# Redesigning a nanobody against a Clostridium perfringens protein

The target is a triple tyrosine motif-containing protein, or possibly one domain of it: STVASLNVSGNKYVGSTLKMEATANPQTDTLYKLWVCDRSTDTWTVLSDWSSKNSIDYVPKKAGRYTFTVHVKHKNSSNVNEDDYKSMDVNVASPKSTVASLNVSGNKYVGSTLKMEATA

The starting nanobody is: QVKLEESGGGSVQTGGSLRLTCAASGRTDSINAVGWFRQAPGKEREFVSGIRWSGRPTGYADSVKGRFTISRDNAKNTVDLQMNSLKPEDTAIYYCAALLGRTFQPDASYFMYWGQGTQVTVSS

In silico complex, binder last:
Amino acid sequence: STVASLNVSGNKYVGSTLKMEATANPQTDTLYKLWVCDRSTDTWTVLSDWSSKNSIDYVPKKAGRYTFTVHVKHKNSSNVNEDDYKSMDVNVASPKSTVASLNVSGNKYVGSTLKMEATA
Amino acid sequence: QVKLEESGGGSVQTGGSLRLTCAASGRTDSINAVGWFRQAPGKEREFVSGIRWSGRPTGYADSVKGRFTISRDNAKNTVDLQMNSLKPEDTAIYYCAALLGRTFQPDASYFMYWGQGTQVTVSS
Repeated sequence: STVASLNVSGNKYVGSTLKMEATANPQTDTLYKLWVCDRSTDTWTVLSDWSSKNSIDYVPKKAGRYTFTVHVKHKNSSNVNEDDYKSMDVNVASPKSTVASLNVSGNKYVGSTLKMEATA
Repeated sequence: QVKLEESGGGSVQTGGSLRLTCAASGRTDSINAVGWFRQAPGKEREFVSGIRWSGRPTGYADSVKGRFTISRDNAKNTVDLQMNSLKPEDTAIYYCAALLGRTFQPDASYFMYWGQGTQVTVSS
């Protein structure tokens, strides 16, 4: 079997759900093993062991660079490891608050009082 | 990317010794550690011993401490497991596996590449 595609979708922020999806040739009778590496610690983790499951959700707990890797093999393959693989990098950011609006009201004359209001 | 091949398995009587060798080839510069695991019939695969690619052992399962010694020859891409004072309970298929992450974990799920396994049989 060979990898046809690998995609990671979702908002790339800490705490957001990312969706890892892979396809292979042939699409039937292919087993998938799904991995992620947190590149800040260079730690590899199995997200899904050898099965027909070709997608999984992942929620990153730290900002930084992640490598997602899919291994594929035909269910009848004699290989102990994969027939083929594909990797992609994803950068995950920390969420931040931003000012949504800032308003100043009141009389804009010398000696007058102004009111400042902000929303987020 | 990394290929692992075990050798040295076989049959031995209780109290005997065997030396297993794990030969690595391919992208061996990507290996950070090698672990030995074993699986007896009807049991889950269990950690036996590990070693950093630098040659520093990471630990031993309690059931093998004092009897098994893991080592690496820096001149070769091999890792050896010397098994002394063998018991029938040591009978299993022994696998070597490569860990590519910097942090060692004795859990099989952290090892990306595996050998085919070699049978060790200890008779009473």

The site spans target strands carrying Lys33, Trp35, Asp42 through Val46 and His71, plus a loop holding Val80, Asn81 and Glu82. The nanobody meets it with CDR3 and a few framework residues. Numbering runs sequentially along each chain, without an antibody scheme.

All structures and binding outcomes here are computed, and none has been checked by experiment. Each design changes the binder and is compared with the reference, the best design so far.

## Ser109 to Asn, Met112 to Arg

In CDR3, Ser109 grazes target Trp35 and Val46, while Met112 rests against target Trp35, Trp44 and His71. With these changes, predicted affinity decreases relative to the starting nanobody. No reliable pose emerges, perhaps because a charge suits that aromatic cluster poorly.

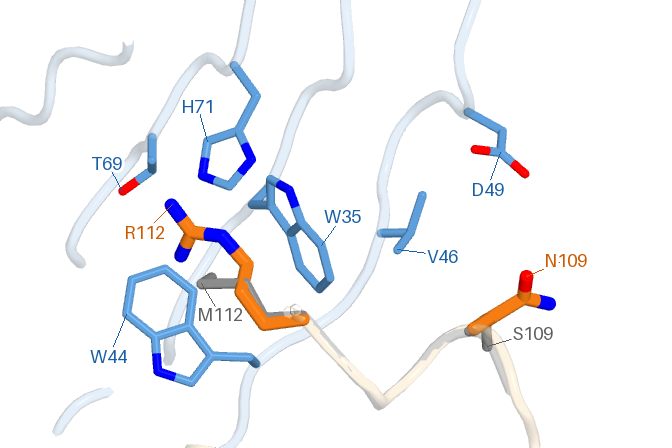
Met112 to Arg and Ser109 to Asn on the reference pose, with old side chains gray, new ones orange and target residues, including Trp35, Trp44 and Val46, blue. These views use one predicted model apiece and draw its polar contacts as dashes; some don't hold up in repeat predictions, and the text doesn't count them.

## Arg102 to Tyr, Met112 to Thr

Arg102, in CDR3, lies against target Thr41 and Asp42 and hydrogen-bonds to the backbone from Ser40 to Asp42. Met112 covers the aromatic cluster. The changes are predicted to hurt binding. The pose is uncertain, but losing arginine's hydrogen bonds or methionine's reach could be responsible.

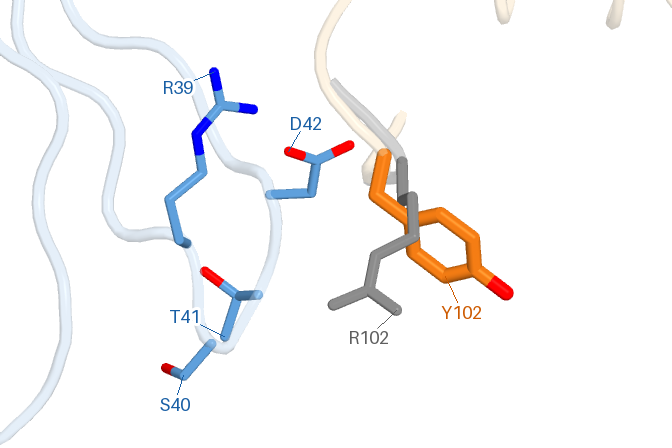
Arg102 to Tyr on the reference pose, beside target Ser40, Thr41 and Asp42.

## Pro106 to Arg, Met112 to Pro

Unlike Met112, CDR3's Pro106 has no lasting target contact. The variant's modelled grip loosens, and it finds no dependable placement. Removing one proline and adding another may reshape the loop.

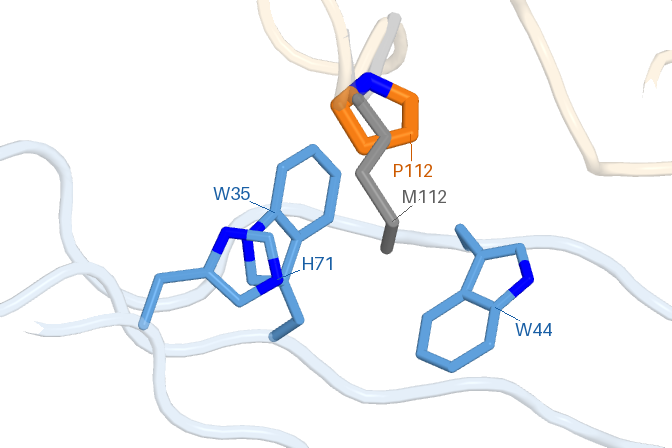
Met112 to Pro on the reference pose, with target Trp35, Trp44 and His71.

## Thr103 to His, Met112 to Ser

Thr103, in CDR3, brushes target Thr41, while Met112 meets the aromatic rings. Predicted binding deteriorates, with no clear pose. Four different replacements of Met112 have now lost ground, suggesting that its long, nonpolar side chain matters, although each came with another change.

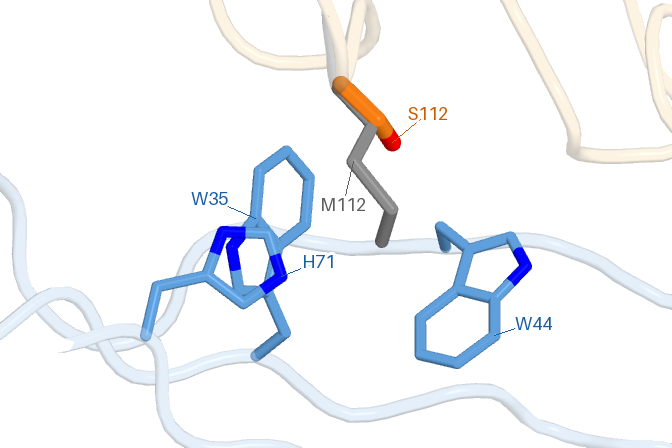
Met112 to Ser on the reference pose, facing target Trp35, Trp44 and His71.

## Leu100 to Phe, Ser109 to Ala

Both CDR3 residues make light contact, Leu100 with target Asp42 and Trp44, and Ser109 with target Trp35 and Val46. The variant's computed affinity is higher, and it becomes the reference.

Phe100 only grazes target Trp44, but the Ala109 backbone hydrogen-bonds to target Lys33. Binder Gln1 stops packing against target Tyr85, and Arg102 loses its bond to target Ser40. The new bond may outweigh those losses, though either change could contribute.

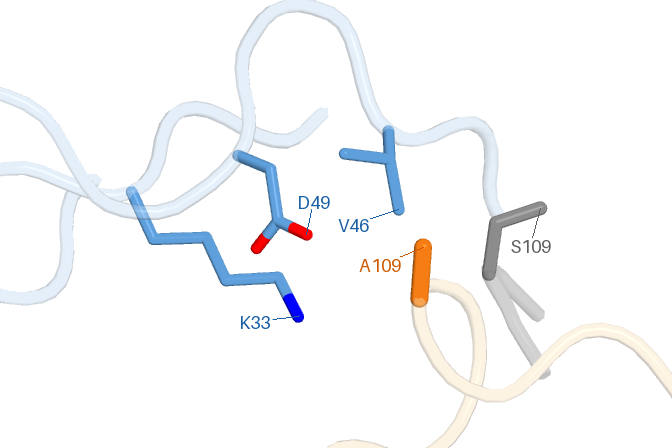
Ser109 to Ala, near target Lys33, Val46 and Asp49.

## Ala108 to Thr, Phe111 to Tyr

Within CDR3, Ala108 makes no consistent contact, and Phe111 skims target Lys33 and Trp35. Predicted affinity decreases relative to the reference. No trustworthy pose results, and the old contacts do not explain the loss.

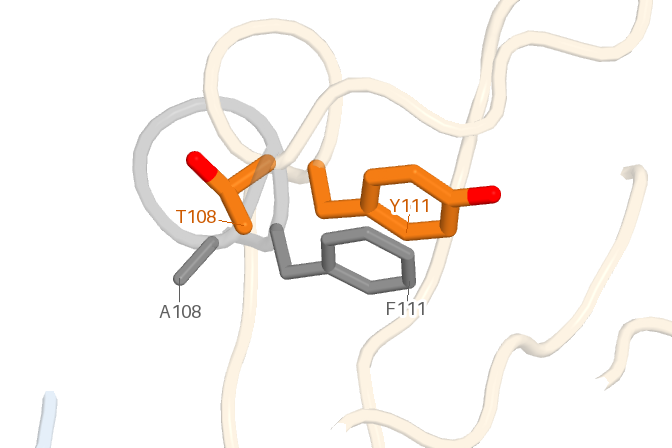
Phe111 to Tyr and Ala108 to Thr, with no target residue close enough to draw.

## Ala33 to Glu, Tyr113 to Arg

Binder Ala33, in CDR1, has no stable contact. Tyr113, in CDR3, leans on target Asn81 and Glu82 and hydrogen-bonds to the latter. The changes are predicted to help binding greatly, and both are carried forward.

Arg113 still lies against target Asn81 and forms a salt bridge with Glu82. Binder Trp114 gains packing against target Val80, while Arg102 loses the packing and salt bridge it had with target Asp42. The new charge pair is a plausible cause, although Glu33, still without a steady partner, could act indirectly.

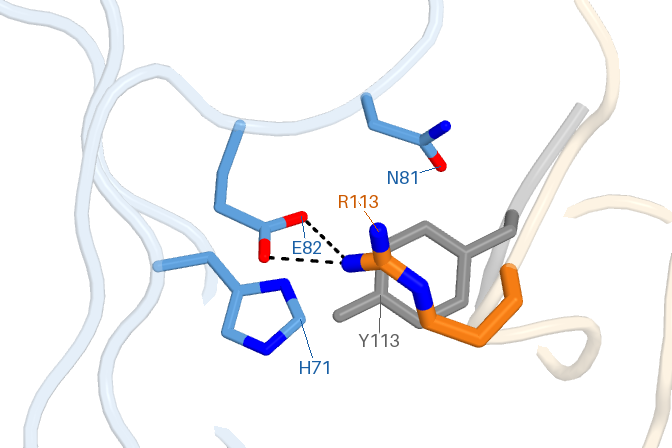
Tyr113 to Arg, beside target His71, Asn81 and Glu82.

## Phe100 to Val, Tyr110 to Val

Phe100 brushes target Trp44, and CDR3's Tyr110 lies across target Thr45 and Val46. The modelled grip loosens sharply, leaving no settled pose. Valine may be too short to cover the strand as a ring does.

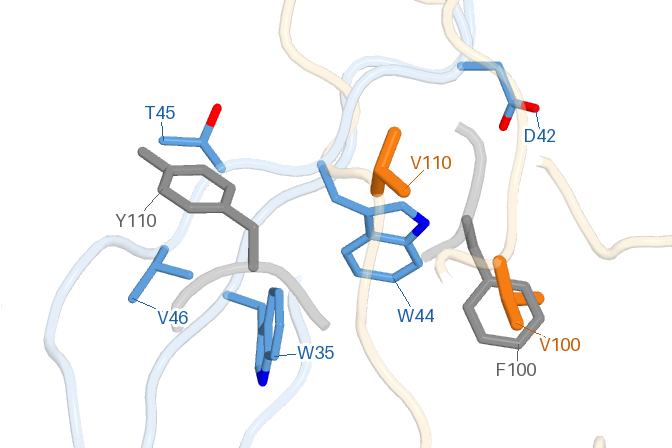
Tyr110 to Val and Phe100 to Val on the reference pose, near target Trp44, Thr45 and Val46.

## Arg56 to Gly, Ala108 to Thr

Neither Arg56, in CDR2, nor Ala108 keeps contact with the target. Predicted binding deteriorates badly, and the placement is unreliable. Contacts offer no explanation, though altered loop shape is possible.

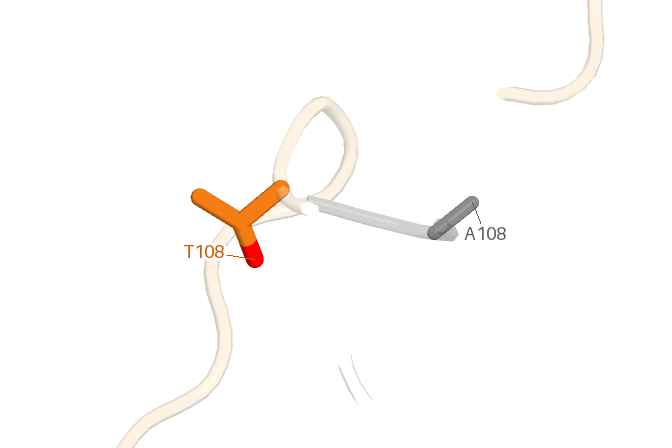
Ala108 to Thr on the reference pose, with no target residue in drawing range.

## Asp107 to Thr, Ala108 to Thr

These CDR3 neighbours both lack steady target partners. The variant's computed affinity is far lower than the reference's.

Neither threonine engages the target, yet binder Arg102 gains a backbone bond to target Trp44, and binder Phe104 settles against target Thr43. Added contacts need not mean a better design. Thr108 has now appeared in three losing designs and may disturb the loop, though it is never tested alone.

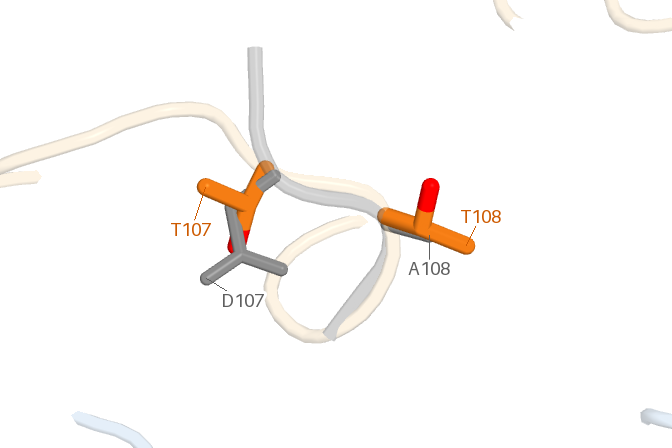
Ala108 to Thr and Asp107 to Thr, with no target residue near enough to show.

## Phe100 to Tyr, Phe111 to Tyr

Phe100 lightly touches target Trp44, as Phe111 does target Trp35. Predicted affinity roughly matches that of the reference, which stays in place. The tyrosines keep those contacts and also graze target Asp42 and Lys33, respectively, suggesting room for hydroxyls but little net benefit.

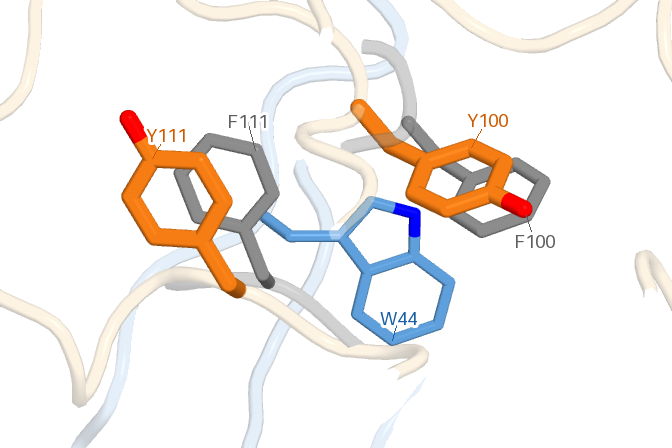
Phe111 to Tyr and Phe100 to Tyr, with target Trp44.

## Tyr110 to Asn, Arg113 to Ile

Tyr110 covers target Thr45 and Val46, while Arg113 touches target Asn81 and pairs with Glu82. The changes are expected to hurt binding severely. No convincing pose appears, plausibly because asparagine lacks the ring's surface and isoleucine cannot form a salt bridge.

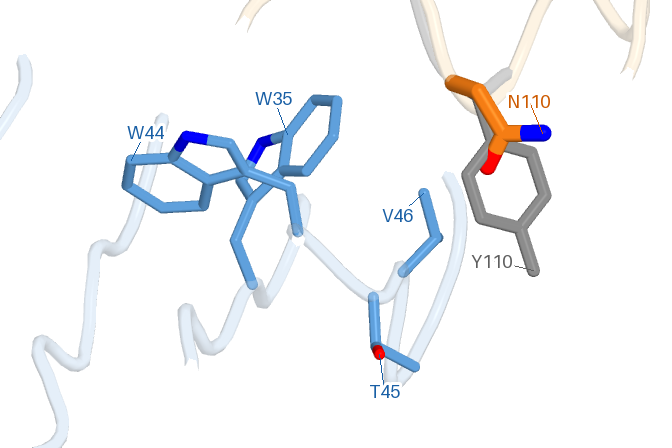
Tyr110 to Asn on the reference pose, near target Trp44, Thr45 and Val46.

## Arg102 to Ile, Tyr110 to Arg

Arg102 bonds backbone to backbone with target Asp42, and Tyr110 sits on target Thr45 and Val46. The predicted grip loosens greatly, and the pose is unresolved. Arginine may suit that uncharged patch poorly, or branched isoleucine may disturb the backbone pairing.

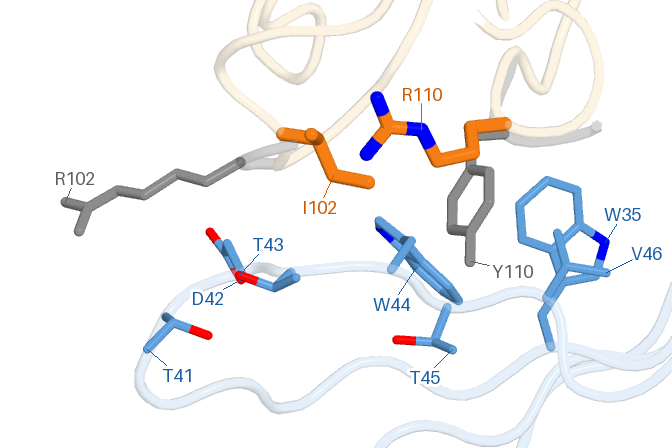
Tyr110 to Arg and Arg102 to Ile, along target Thr41 through Val46.

## Arg102 to Lys, Tyr110 to Gly

The same contacts are involved: Arg102 with target Asp42, and Tyr110 with target Thr45 and Val46. Modelled binding deteriorates steeply.

Lys102 keeps the backbone bond, adds another to target Trp44 and rests on target Thr43. Gly110 merely skims target Trp35 and Val46, making the missing ring the likelier cause.

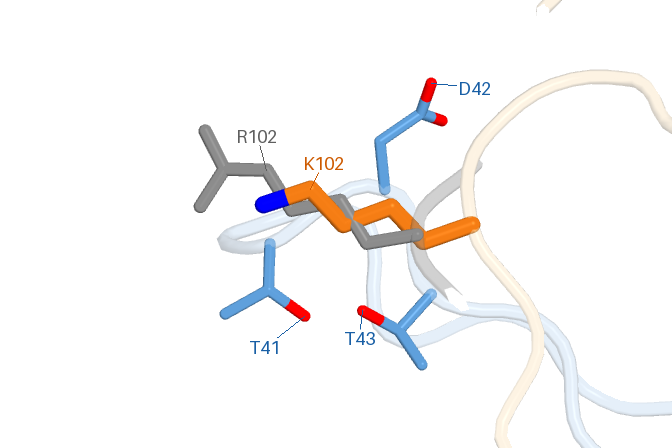
Arg102 to Lys, beside target Thr41, Asp42 and Thr43.

## Met112 to Pro, Arg113 to Tyr

Met112 occupies the target's aromatic cluster, and Arg113 engages target Asn81 and Glu82. The variant's expected affinity is much lower than the reference's, with no credible pose. It probably sacrifices methionine's packing along with the charge pair.

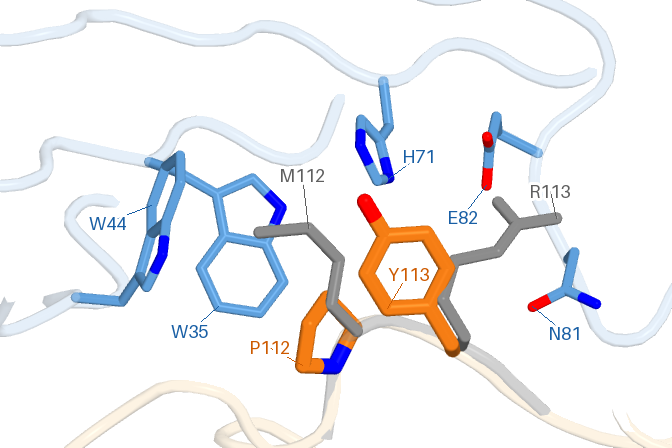
Met112 to Pro and Arg113 to Tyr on the reference pose, with target Trp35, Trp44, His71 and Glu82.

## Phe100 to Asn, Phe111 to Leu

The two rings only brush target Trp44 and Trp35, respectively. Predicted affinity falls far below the reference's, and no firm placement emerges. Such light contacts hardly explain the drop, so one or both rings may support CDR3's own shape.

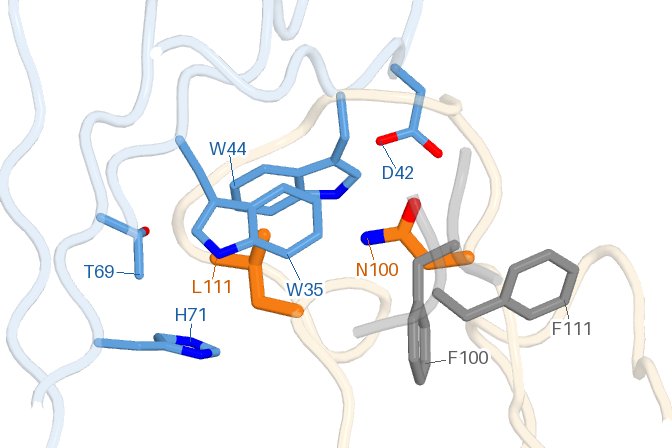
Phe111 to Leu and Phe100 to Asn on the reference pose, near target Trp35, Asp42 and Trp44.

## Pro57 to Val, Phe111 to Tyr

Pro57, in CDR2, has no persistent contact, while Phe111 grazes target Trp35. The changes are predicted to help binding, and both are kept.

Val57 likewise has no steady partner, and Tyr111 touches target Trp35 only lightly, so contacts leave the gain unexplained. Replacing proline could relax CDR2, but neither change is isolated.

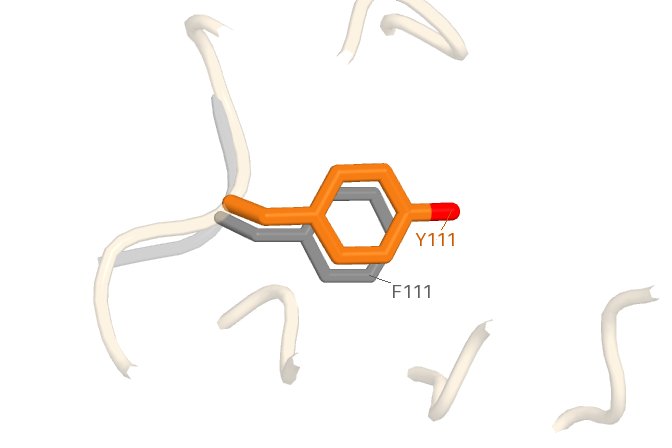
Phe111 to Tyr, with no target residue close enough to appear.

## What this target wants

The best design combines Ala33 to Glu, Pro57 to Val, Leu100 to Phe, Ser109 to Ala, Phe111 to Tyr and Tyr113 to Arg. Its predicted binding is far better than the starting nanobody's, with moderate confidence in the modelled interface.

Its sequence is: QVKLEESGGGSVQTGGSLRLTCAASGRTDSINEVGWFRQAPGKEREFVSGIRWSGRVTGYADSVKGRFTISRDNAKNTVDLQMNSLKPEDTAIYYCAALFGRTFQPDAAYYMRWGQGTQVTVSS

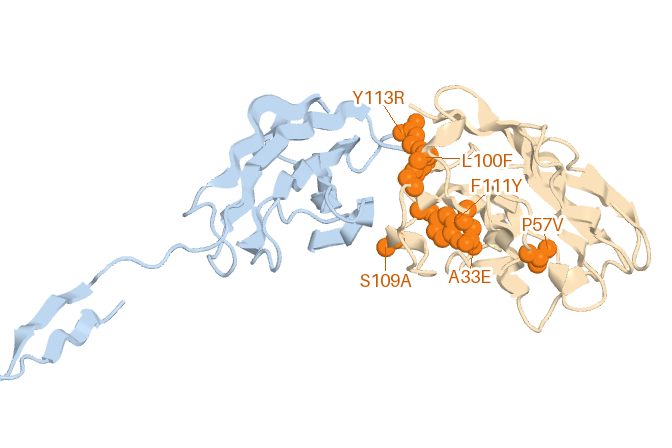
The final complex, with the target pale blue, the binder pale orange and side chains that differ from the start as orange spheres.

The predictions favor an interface carried by three CDR3 side chains. Tyr110 lays a ring over target Thr45 and Val46, flexible, nonpolar Met112 fits against target Trp35, Trp44 and His71, and positive Arg113 pairs with target Glu82.

Hydrogen bonds involving the backbone surround them, linking binder Arg102, Thr103, Ala109 and Trp114 to target Asp42, Trp44, Lys33 and Asn81, respectively. From the binder's framework, Trp114 and Gln116 cover target Val80, and Gln1 hydrogen-bonds to target Glu82.

Because changes always come in pairs, preferences at single positions remain inferences. Within that limit, the predictions favor keeping aromatic rings at binder positions 100 and 111, and avoiding threonine at 108, small or charged replacements for Tyr110, polar residues or proline at 112, and loss of the positive charge at 113.